The target is a DUF736 family protein.

Target sequence: MSQIGSFTLSNDGTYTGTIKTLAIDAKARLVPSDPAATSDKAPDLRVIVSGVEIGAAWRRTSKEDRTYHSAKLDDPSFSAPIYANLFEGDDGKYALIWSR

Starting nanobody, numbered sequentially along its chain: QVQLVESGGGSVQAGGSLRLSCAASGSTLSDGIVGWFRQAPGKEREGVAALISSVNFRYYADSVKGRFTVSLDNAKNTVYLQMNSLKPEDTALYYCAAGRSMEGSPLDAEEYSYWGQGTQVTVSA

Predicted structure:
């Protein structure tokens, strides 16, 4: 398991931070989706890097009724999608955790 | 092969503190995830705290956040749960668990392959 991102949450619901792997080292924003979205399957967040949407995230609820986000990063430059979870840490910051 | 042994349970009055220990043998806890779970009589087992060891990331159930702290002593291969400001609703059998990977939440029991026998914590009003 690796942490591939670190984010802070703003009052408007936007997460701002970085995504860092061997292939990616970029500032990123996780931006709330348009509230007019009509599908239950629509993502709750969009992942924006350099003005380009490279992924999305969906809110999940654990058995302890605590929320987190499941993220999918998928850009034409990737050989396969990257899946990771966004968790709130004990310091109020958010970690994007990748596991194989 | 992997064995987890909890200790440190007992009885305490509300507002008190306890520290649980979980000593591991047969595997290094620094390589995966370690979690604390609890089960009160008549209730389902629930995740309490977890440590993603490789990145030193701690994750807590909302009911214990700010009161409980999970930590790892690598030299002793032992994970701890420091429980402060205990409430009667914290009364339960507490389990240590270990796993190597995680697909969902670190508080979901399905993520864990190895389990201890549990240690009882009783909090009196």
């Amino acid at each position: 398991m690796s942490q591939i991102g670190s984010f802070t949450l703003s009052n408007d619901g936007t997460y701002t931070g970085t995504i860092k792997t061997l292939a990616i080292d970029a500032k990123a924003r996780l931006v709330p989706s348009d509230p007019a979205a009509t599908s239950d399957k629509a993502p709750d967040l969009r992942v924006i890097v350099s003005g380009v949407e490279i992924g999305a995230a969906w809110r999940r609820t654990s058995k302890e009724d605590r929320t987190y986000h499941s993220a999918k990063l998928d850009d034409p430059s990737f050989s396969a999608p990257i899946y990771a979870n966004l968790f709130e840490g004990d310091d109020g910051k958010y970690a994007l955790i990748w596991s194989r | 092969q992997v064995q987890l042994v909890e200790s440190g349970g007992g009885s305490v009055q509300a507002g008190g503190s306890l520290r649980l220990s979980c000593a591991a043998s047969g595997s290094t806890l620094s390589d995966g995830i370690v979690g604390w779970f609890r089960q009160a009589p008549g209730k389902e087992r629930e995740g309490v705290a977890a440590l993603i060891s490789s990145v030193n990331f701690r994750y807590y159930a909302d009911s214990v956040k700010g009161r409980f702290t999970v930590s790892l002593d690598n030299a002793k291969n032992t994970v701890y749960l420091q429980m402060n400001s205990l409430k009667p609703e914290d009364t339960a059998l507490y389990y240590c668990a270990a796993g190597r990977s995680m697909e969902g939440s670190p508080l979901d029991a399905e993520e864990y392959s190895y389990w201890g026998q549990g240690t009882q914590v009783t909090v009196s009003a």

The structures and binding effects described here all come from model predictions, and experiments might show something different.

## Design 1: D108L

Q: In the nanobody's CDR3, D108 hydrogen-bonds to the backbone of the target's K63. What happens with leucine in its place?

A: The swap is predicted to weaken binding relative to the parent, the best design so far, which here is the starting nanobody. No reliable placement on the target emerges. Leucine's side chain cannot hydrogen-bond, so losing the link to K63 is a likely cause.

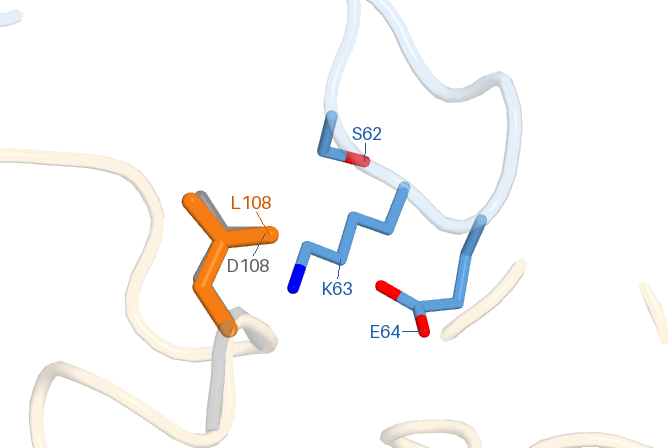
D108L laid onto the parent's pose near target S62, K63 and E64, with the old side chain gray, the new one orange and target residues blue. These views use one predicted model apiece and draw its polar contacts as dashes; the description keeps to bonds found in a majority of the models.

## Design 2: D108W

Q: The parent still has D108 and its bond to the target's K63 backbone. How does tryptophan do here?

A: D108W is predicted to be harmful, and its binding geometry is uncertain. Tryptophan is bulky and cannot accept a hydrogen bond as aspartate does. Together with the leucine result, this suggests that the target's loop favors a small polar partner.

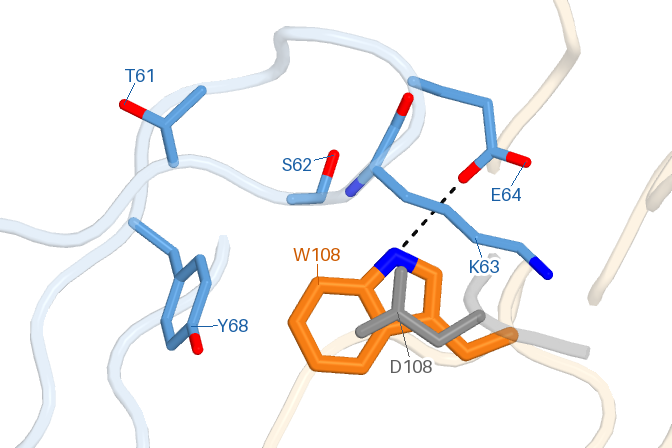
D108W beside target residues T61 to E64 and Y68.

## Design 3: M102Q

Q: M102 in CDR3 rests against the target's M1 and F87, while its backbone hydrogen-bonds to target S99. What does glutamine do?

A: Binding is predicted to weaken, and the complex cannot be modelled with confidence. Glutamine has about the reach of methionine but ends in a polar amide, probably a poor match for these greasy neighbors.

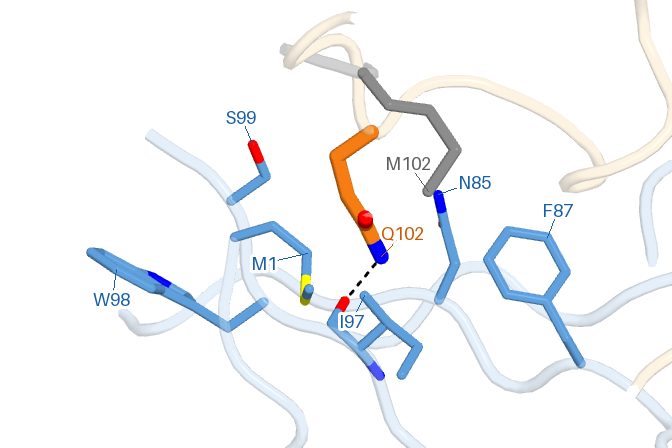
M102Q with target residues including M1, F87, I97 and S99.

## Design 4: Y59S

Q: The nanobody's Y59, in CDR2, lies against target R66 and F87. What follows from a swap to serine?

A: The prediction is that Y59S is harmful, with no well-defined bound arrangement. Serine keeps a hydroxyl but is probably too short to cover the surface that tyrosine reaches.

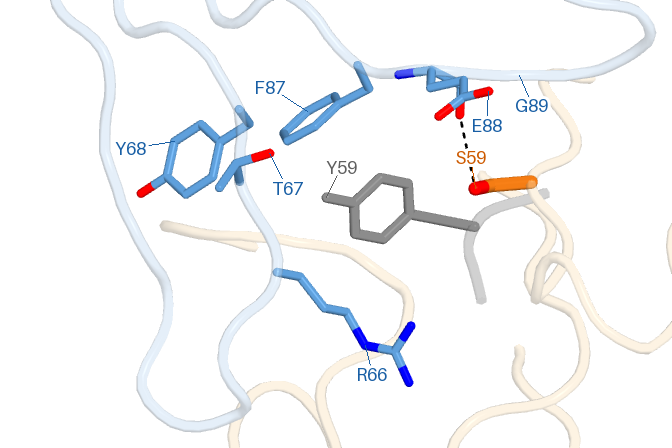
Y59S near target residues including R66, Y68 and F87.

## Design 5: F57M

Q: F57 in CDR2 covers the target's F87, E88, G89 and A95. How does methionine compare?

A: Methionine is predicted to weaken binding, and it leaves the docking in doubt. Both residues are hydrophobic, so shape may be the issue: a flat, rigid ring can lie across these strands in a way that a flexible chain cannot.

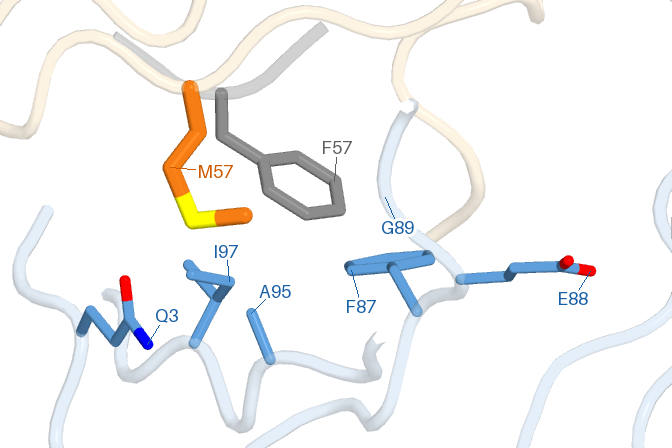
F57M among target residues including F87, E88, G89 and A95.

## Design 6: E110Y

Q: E110 in CDR3 forms a salt bridge with the target's K63. What is the effect of tyrosine there?

A: This swap is predicted to be harmful. The new contacts are too uncertain to read, but neutral tyrosine cannot pair charges with lysine, which may account for the loss.

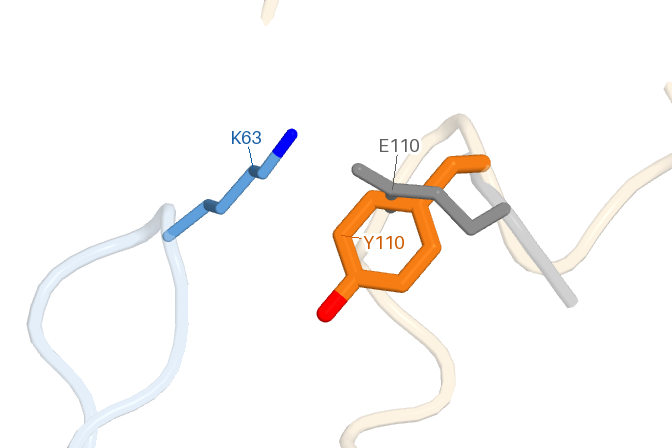
E110Y next to target K63.

## Design 7: I52V

Q: I52 in CDR2 touches the target's M1 and I97. What happens when it becomes valine?

A: I52V is predicted to weaken binding, and the model finds no dependable fit. Valine is only one carbon smaller, so the result suggests that this hydrophobic contact needs the full reach of isoleucine.

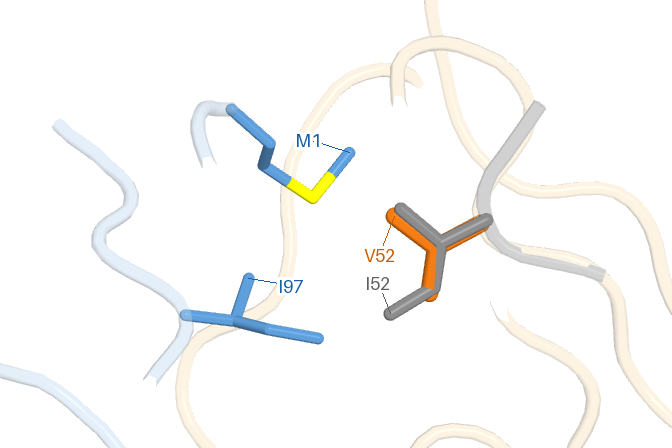
I52V with target M1 and I97.

## Design 8: G32W

Q: G32 in CDR1 only grazes the target's M1. How does the nanobody fare with tryptophan at this position?

A: Tryptophan is predicted to be harmful, and how the variant would sit on the target is unclear. The slight original contact does not explain this. The large ring may crowd its surroundings, or the loop may depend on glycine's flexibility.

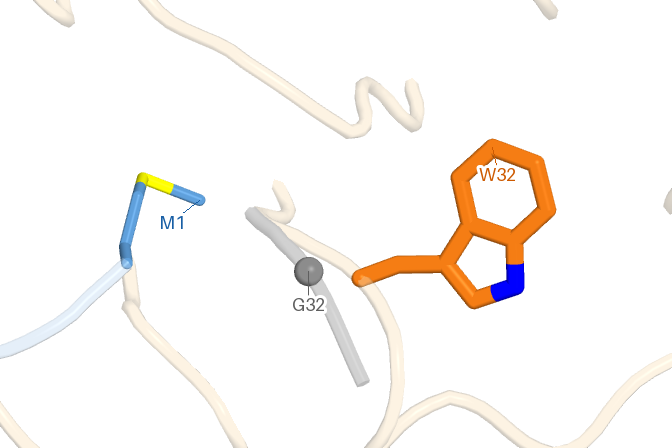
G32W laid onto the parent's pose beside target M1.

## Design 9: S105A

Q: S105 in CDR3 sits against the target's Y68. What does alanine do in its place?

A: S105A is predicted to strengthen binding, and this design becomes the parent. A105 touches target S62 as well as Y68. Elsewhere, the nanobody's Y59 gains a hydrogen bond to target R66, while its L107 eases away from target E64. Burying a hydroxyl without a bonding partner is costly, so a plain methyl group probably suits this spot better.

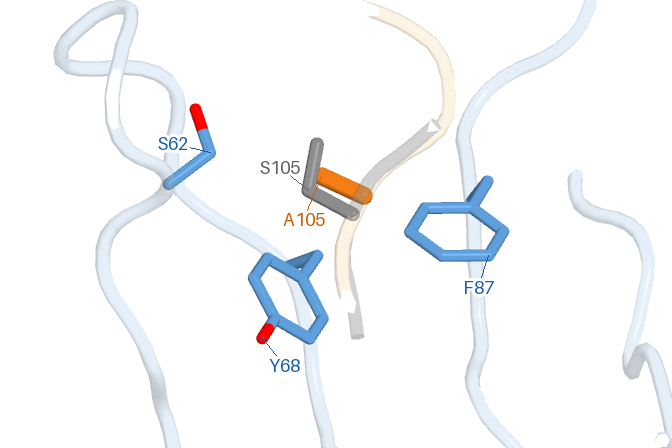
S105A with target S62, Y68 and F87.

## Design 10: R58Y

Q: R58 in CDR2 lies against the target's D90 and forms a salt bridge with it. What follows from a swap to tyrosine?

A: Binding is predicted to weaken sharply compared with the parent carrying A105. No trustworthy complex is obtained. Removing a positive charge beside D90 may contribute, though a stiff ring could also disturb CDR2, and this design cannot separate the two effects.

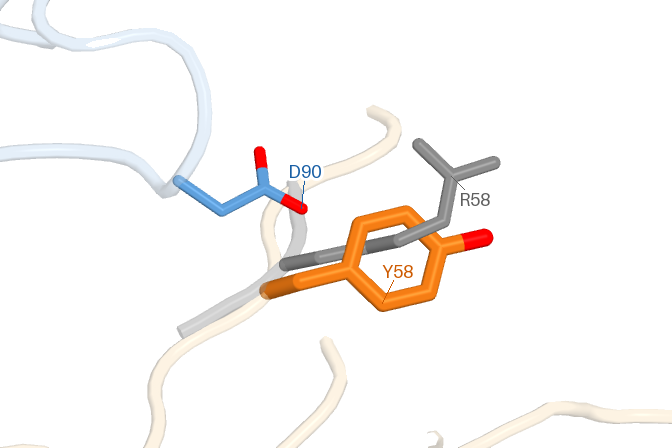
R58Y next to target D90.

## Design 11: M102S

Q: The parent's M102 contacts target M1 and F87 and makes a backbone hydrogen bond to target S99. How does serine compare?

A: Serine is predicted to be very harmful, leaving the nanobody's placement unresolved. Its backbone could in principle still bond to S99, but its side chain is short and polar. Taken with glutamine, it points to methionine's long nonpolar chain as the useful feature.

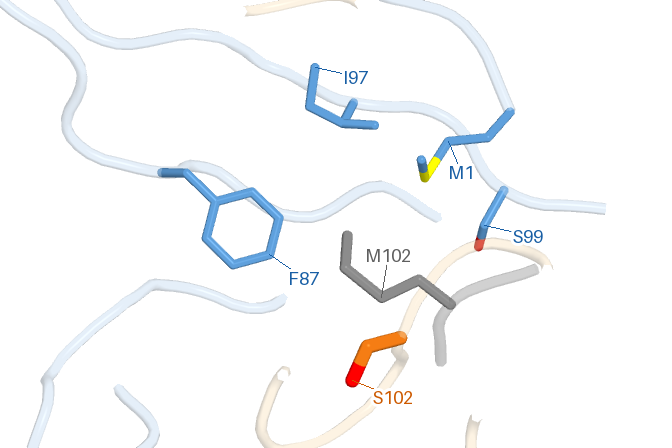
M102S with target M1, F87, I97 and S99.

## Design 12: Y59M

Q: In the current parent, Y59 of CDR2 hydrogen-bonds to target R66 and leans on both R66 and F87. What is the effect of methionine?

A: Y59M is predicted to be harmless, with about the same binding, and the parent keeps its tyrosine. M59 still touches R66 and F87 but lacks the hydrogen bond. The nanobody's R58 trades its salt bridge with target D90 for a bond between their backbones, and its S54 loses a hydrogen bond to the target's M1 backbone. Since methionine is tolerated and serine was not, side-chain bulk seems to matter more here than the hydroxyl.

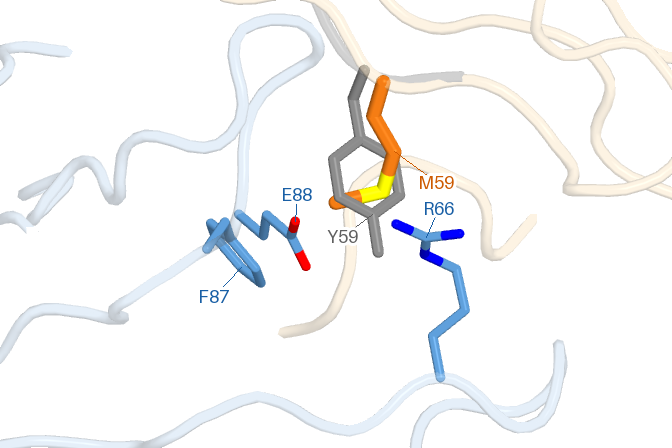
Y59M with target R66, F87 and E88.

## Design 13: G104I

Q: G104 in CDR3 makes light contact with the target's Y68, N85 and F87. What happens when it becomes isoleucine?

A: The swap is predicted to weaken binding greatly, and no convincing bound structure results. In the starting design this glycine's backbone comes close enough to hydrogen-bond to N85. A branched side chain probably has no room there, or forces the loop into another shape.

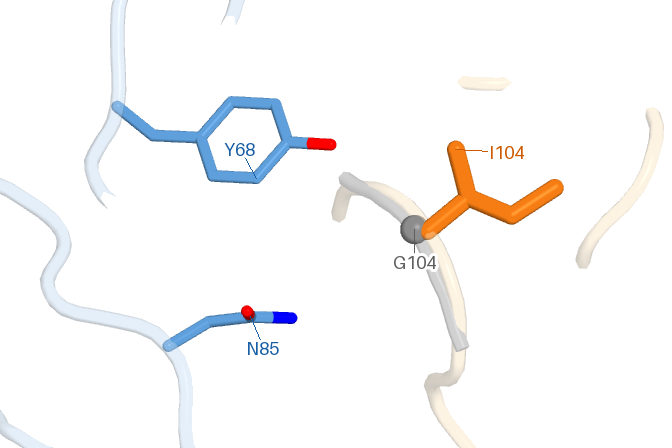
G104I beside target Y68 and N85.

## Design 14: L107E

Q: L107 in CDR3 now just brushes the target's E64. How does glutamate do here?

A: L107E is predicted to strengthen binding greatly, and it joins A105 in the new parent. E107 forms a salt bridge with target R66, hydrogen-bonds to target S62 and nestles against S62 and E64. Despite the like charge on E64, glutamate seems to find polar partners that leucine could not use.

The gain comes even though the nanobody loses the salt bridge from R58 to target D90, the contact from Y59 to target F87 and the backbone bond from Y60 to target R66. The D90 salt bridge alone is therefore unlikely to explain the R58Y result.

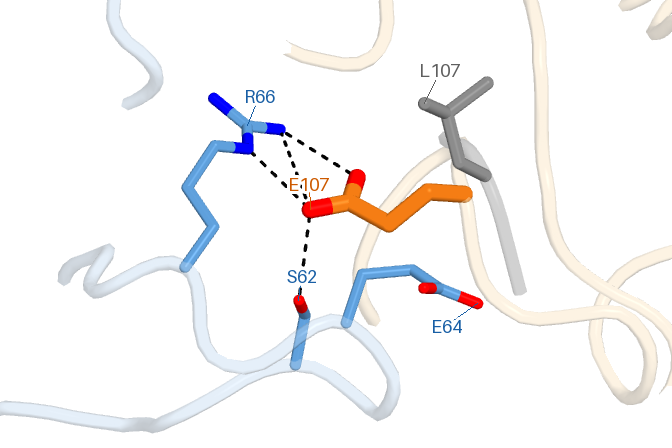
L107E with target S62, E64 and R66.

## Design 15: P106F

Q: P106 in CDR3 rests on the target's F87. What does phenylalanine do in its place?

A: P106F is predicted to be highly harmful, and the model cannot settle on a way for it to bind. Two aromatic rings can pair well, but proline is compact and also restrains the backbone. The swap may both crowd the interface and loosen the loop.

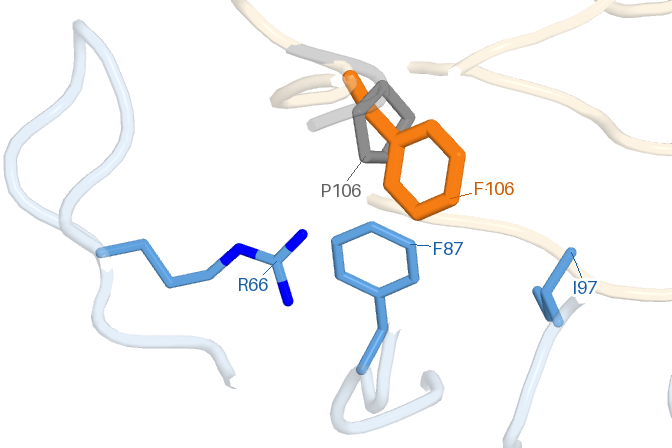
P106F laid onto the parent's pose near target R66, F87 and I97.

## Design 16: S101G

Q: S101 in CDR3 skims the target's M1, S99 and R100. What follows from a swap to glycine?

A: The change is predicted to be harmless, with no clear gain either, so the parent keeps serine. G101 remains in faint contact with M1 and S99 but no longer reaches R100. The serine side chain appears to contribute little.

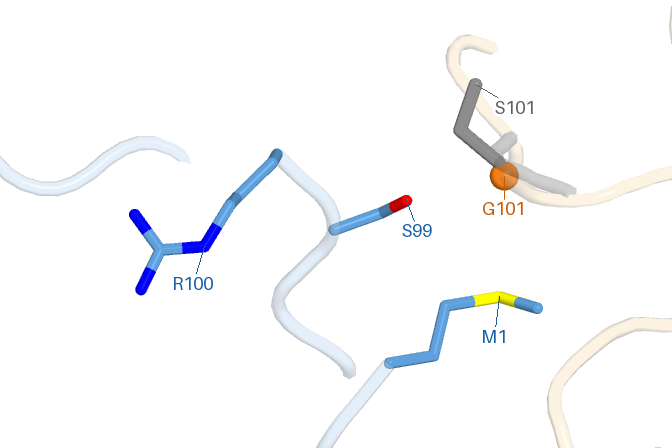
S101G with target M1, S99 and R100.

## Design 17: P106L

Q: The parent's P106 still sits against target F87. How does leucine compare?

A: Leucine is predicted to weaken binding severely, with no credible docking. It is hydrophobic and smaller than phenylalanine, yet it too is a poor substitute. Both results suggest that proline's compact ring and its hold on the backbone matter more than extra nonpolar surface.

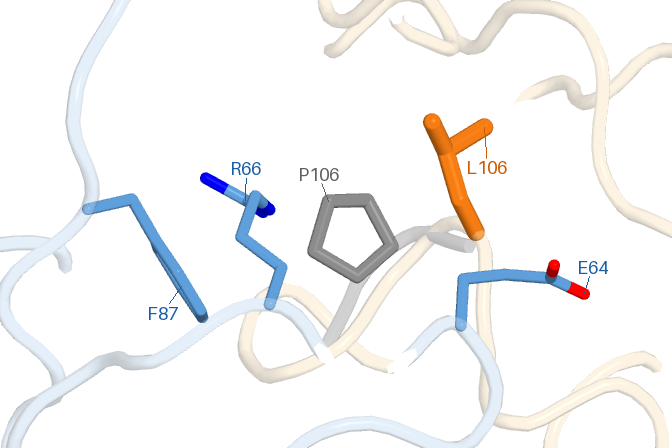
P106L laid onto the parent's pose near target E64, R66 and F87.

## Design 18: F57Y

Q: F57 in CDR2 now spans the target's F87, E88, G89, A95 and I97. What is the effect of tyrosine there?

A: F57Y is predicted to be helpful, and the swap is kept. Y57 stays against F87, E88, G89 and I97 and adds hydrogen bonds to R66 and the backbone of E88. Contact with A95 drops away, as does that between the nanobody's Y60 and target D90. Unlike methionine, tyrosine preserves the flat ring, and its hydroxyl probably supplies the gain by reaching polar groups at the edge of the patch.

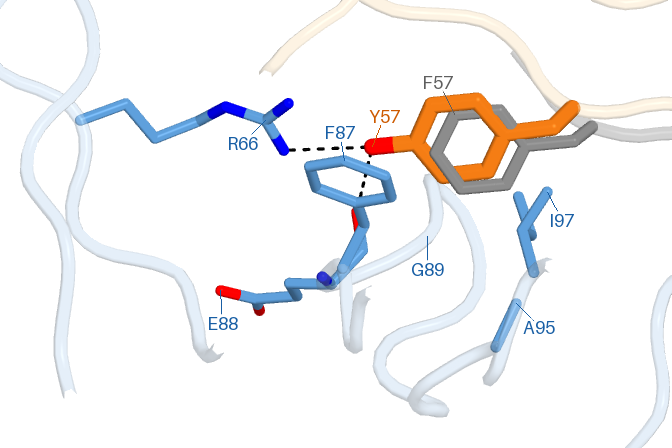
F57Y with target R66, F87, E88, G89, A95 and I97.

## The resulting nanobody

The best design overall carries S105A, L107E and F57Y. It is predicted to bind much more strongly than the starting nanobody, and its interface is modelled with confidence.

Final sequence: QVQLVESGGGSVQAGGSLRLSCAASGSTLSDGIVGWFRQAPGKEREGVAALISSVNYRYYADSVKGRFTVSLDNAKNTVYLQMNSLKPEDTALYYCAAGRSMEGAPEDAEEYSYWGQGTQVTVSA

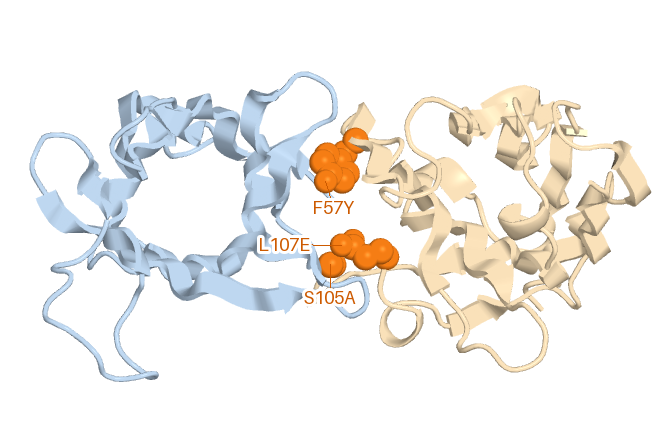
The whole final complex, with the target pale blue, the nanobody pale orange and the side chains that differ from the start as orange spheres.

## What this target wants

The predictions favor close nonpolar contact around the target's M1 and F87. On the nanobody, that means a long hydrophobic side chain at 102, isoleucine rather than valine at 52 and proline at 106. Position 57 favors an aromatic ring, with tyrosine the best tried because, it seems, it can also hydrogen-bond to target R66 and the E88 backbone. Position 59, beside target R66, appears to need bulk, which either tyrosine or methionine provides.

Along the target's S62 to R66 stretch, the predictions favor acidic partners. Glutamate at nanobody position 107 pairs with R66 and bonds to S62, giving the largest predicted gain, while aspartate at 108 holds the K63 backbone. Near the target's Y68 and N85, small residues are favored: alanine at 105 and glycine at 104.

The swaps to avoid, by these predictions, are polar residues at 102, serine at 59, methionine at 57, large hydrophobic residues at 108 and bulky replacements for G32, G104 or P106. Tyrosine in place of R58 or E110 is also disfavored, although neither residue keeps its salt bridge in the final model. Light contact is no guarantee that a position is free to change: S101 tolerates glycine, but the two glycines tested seem unable to take on a large side chain.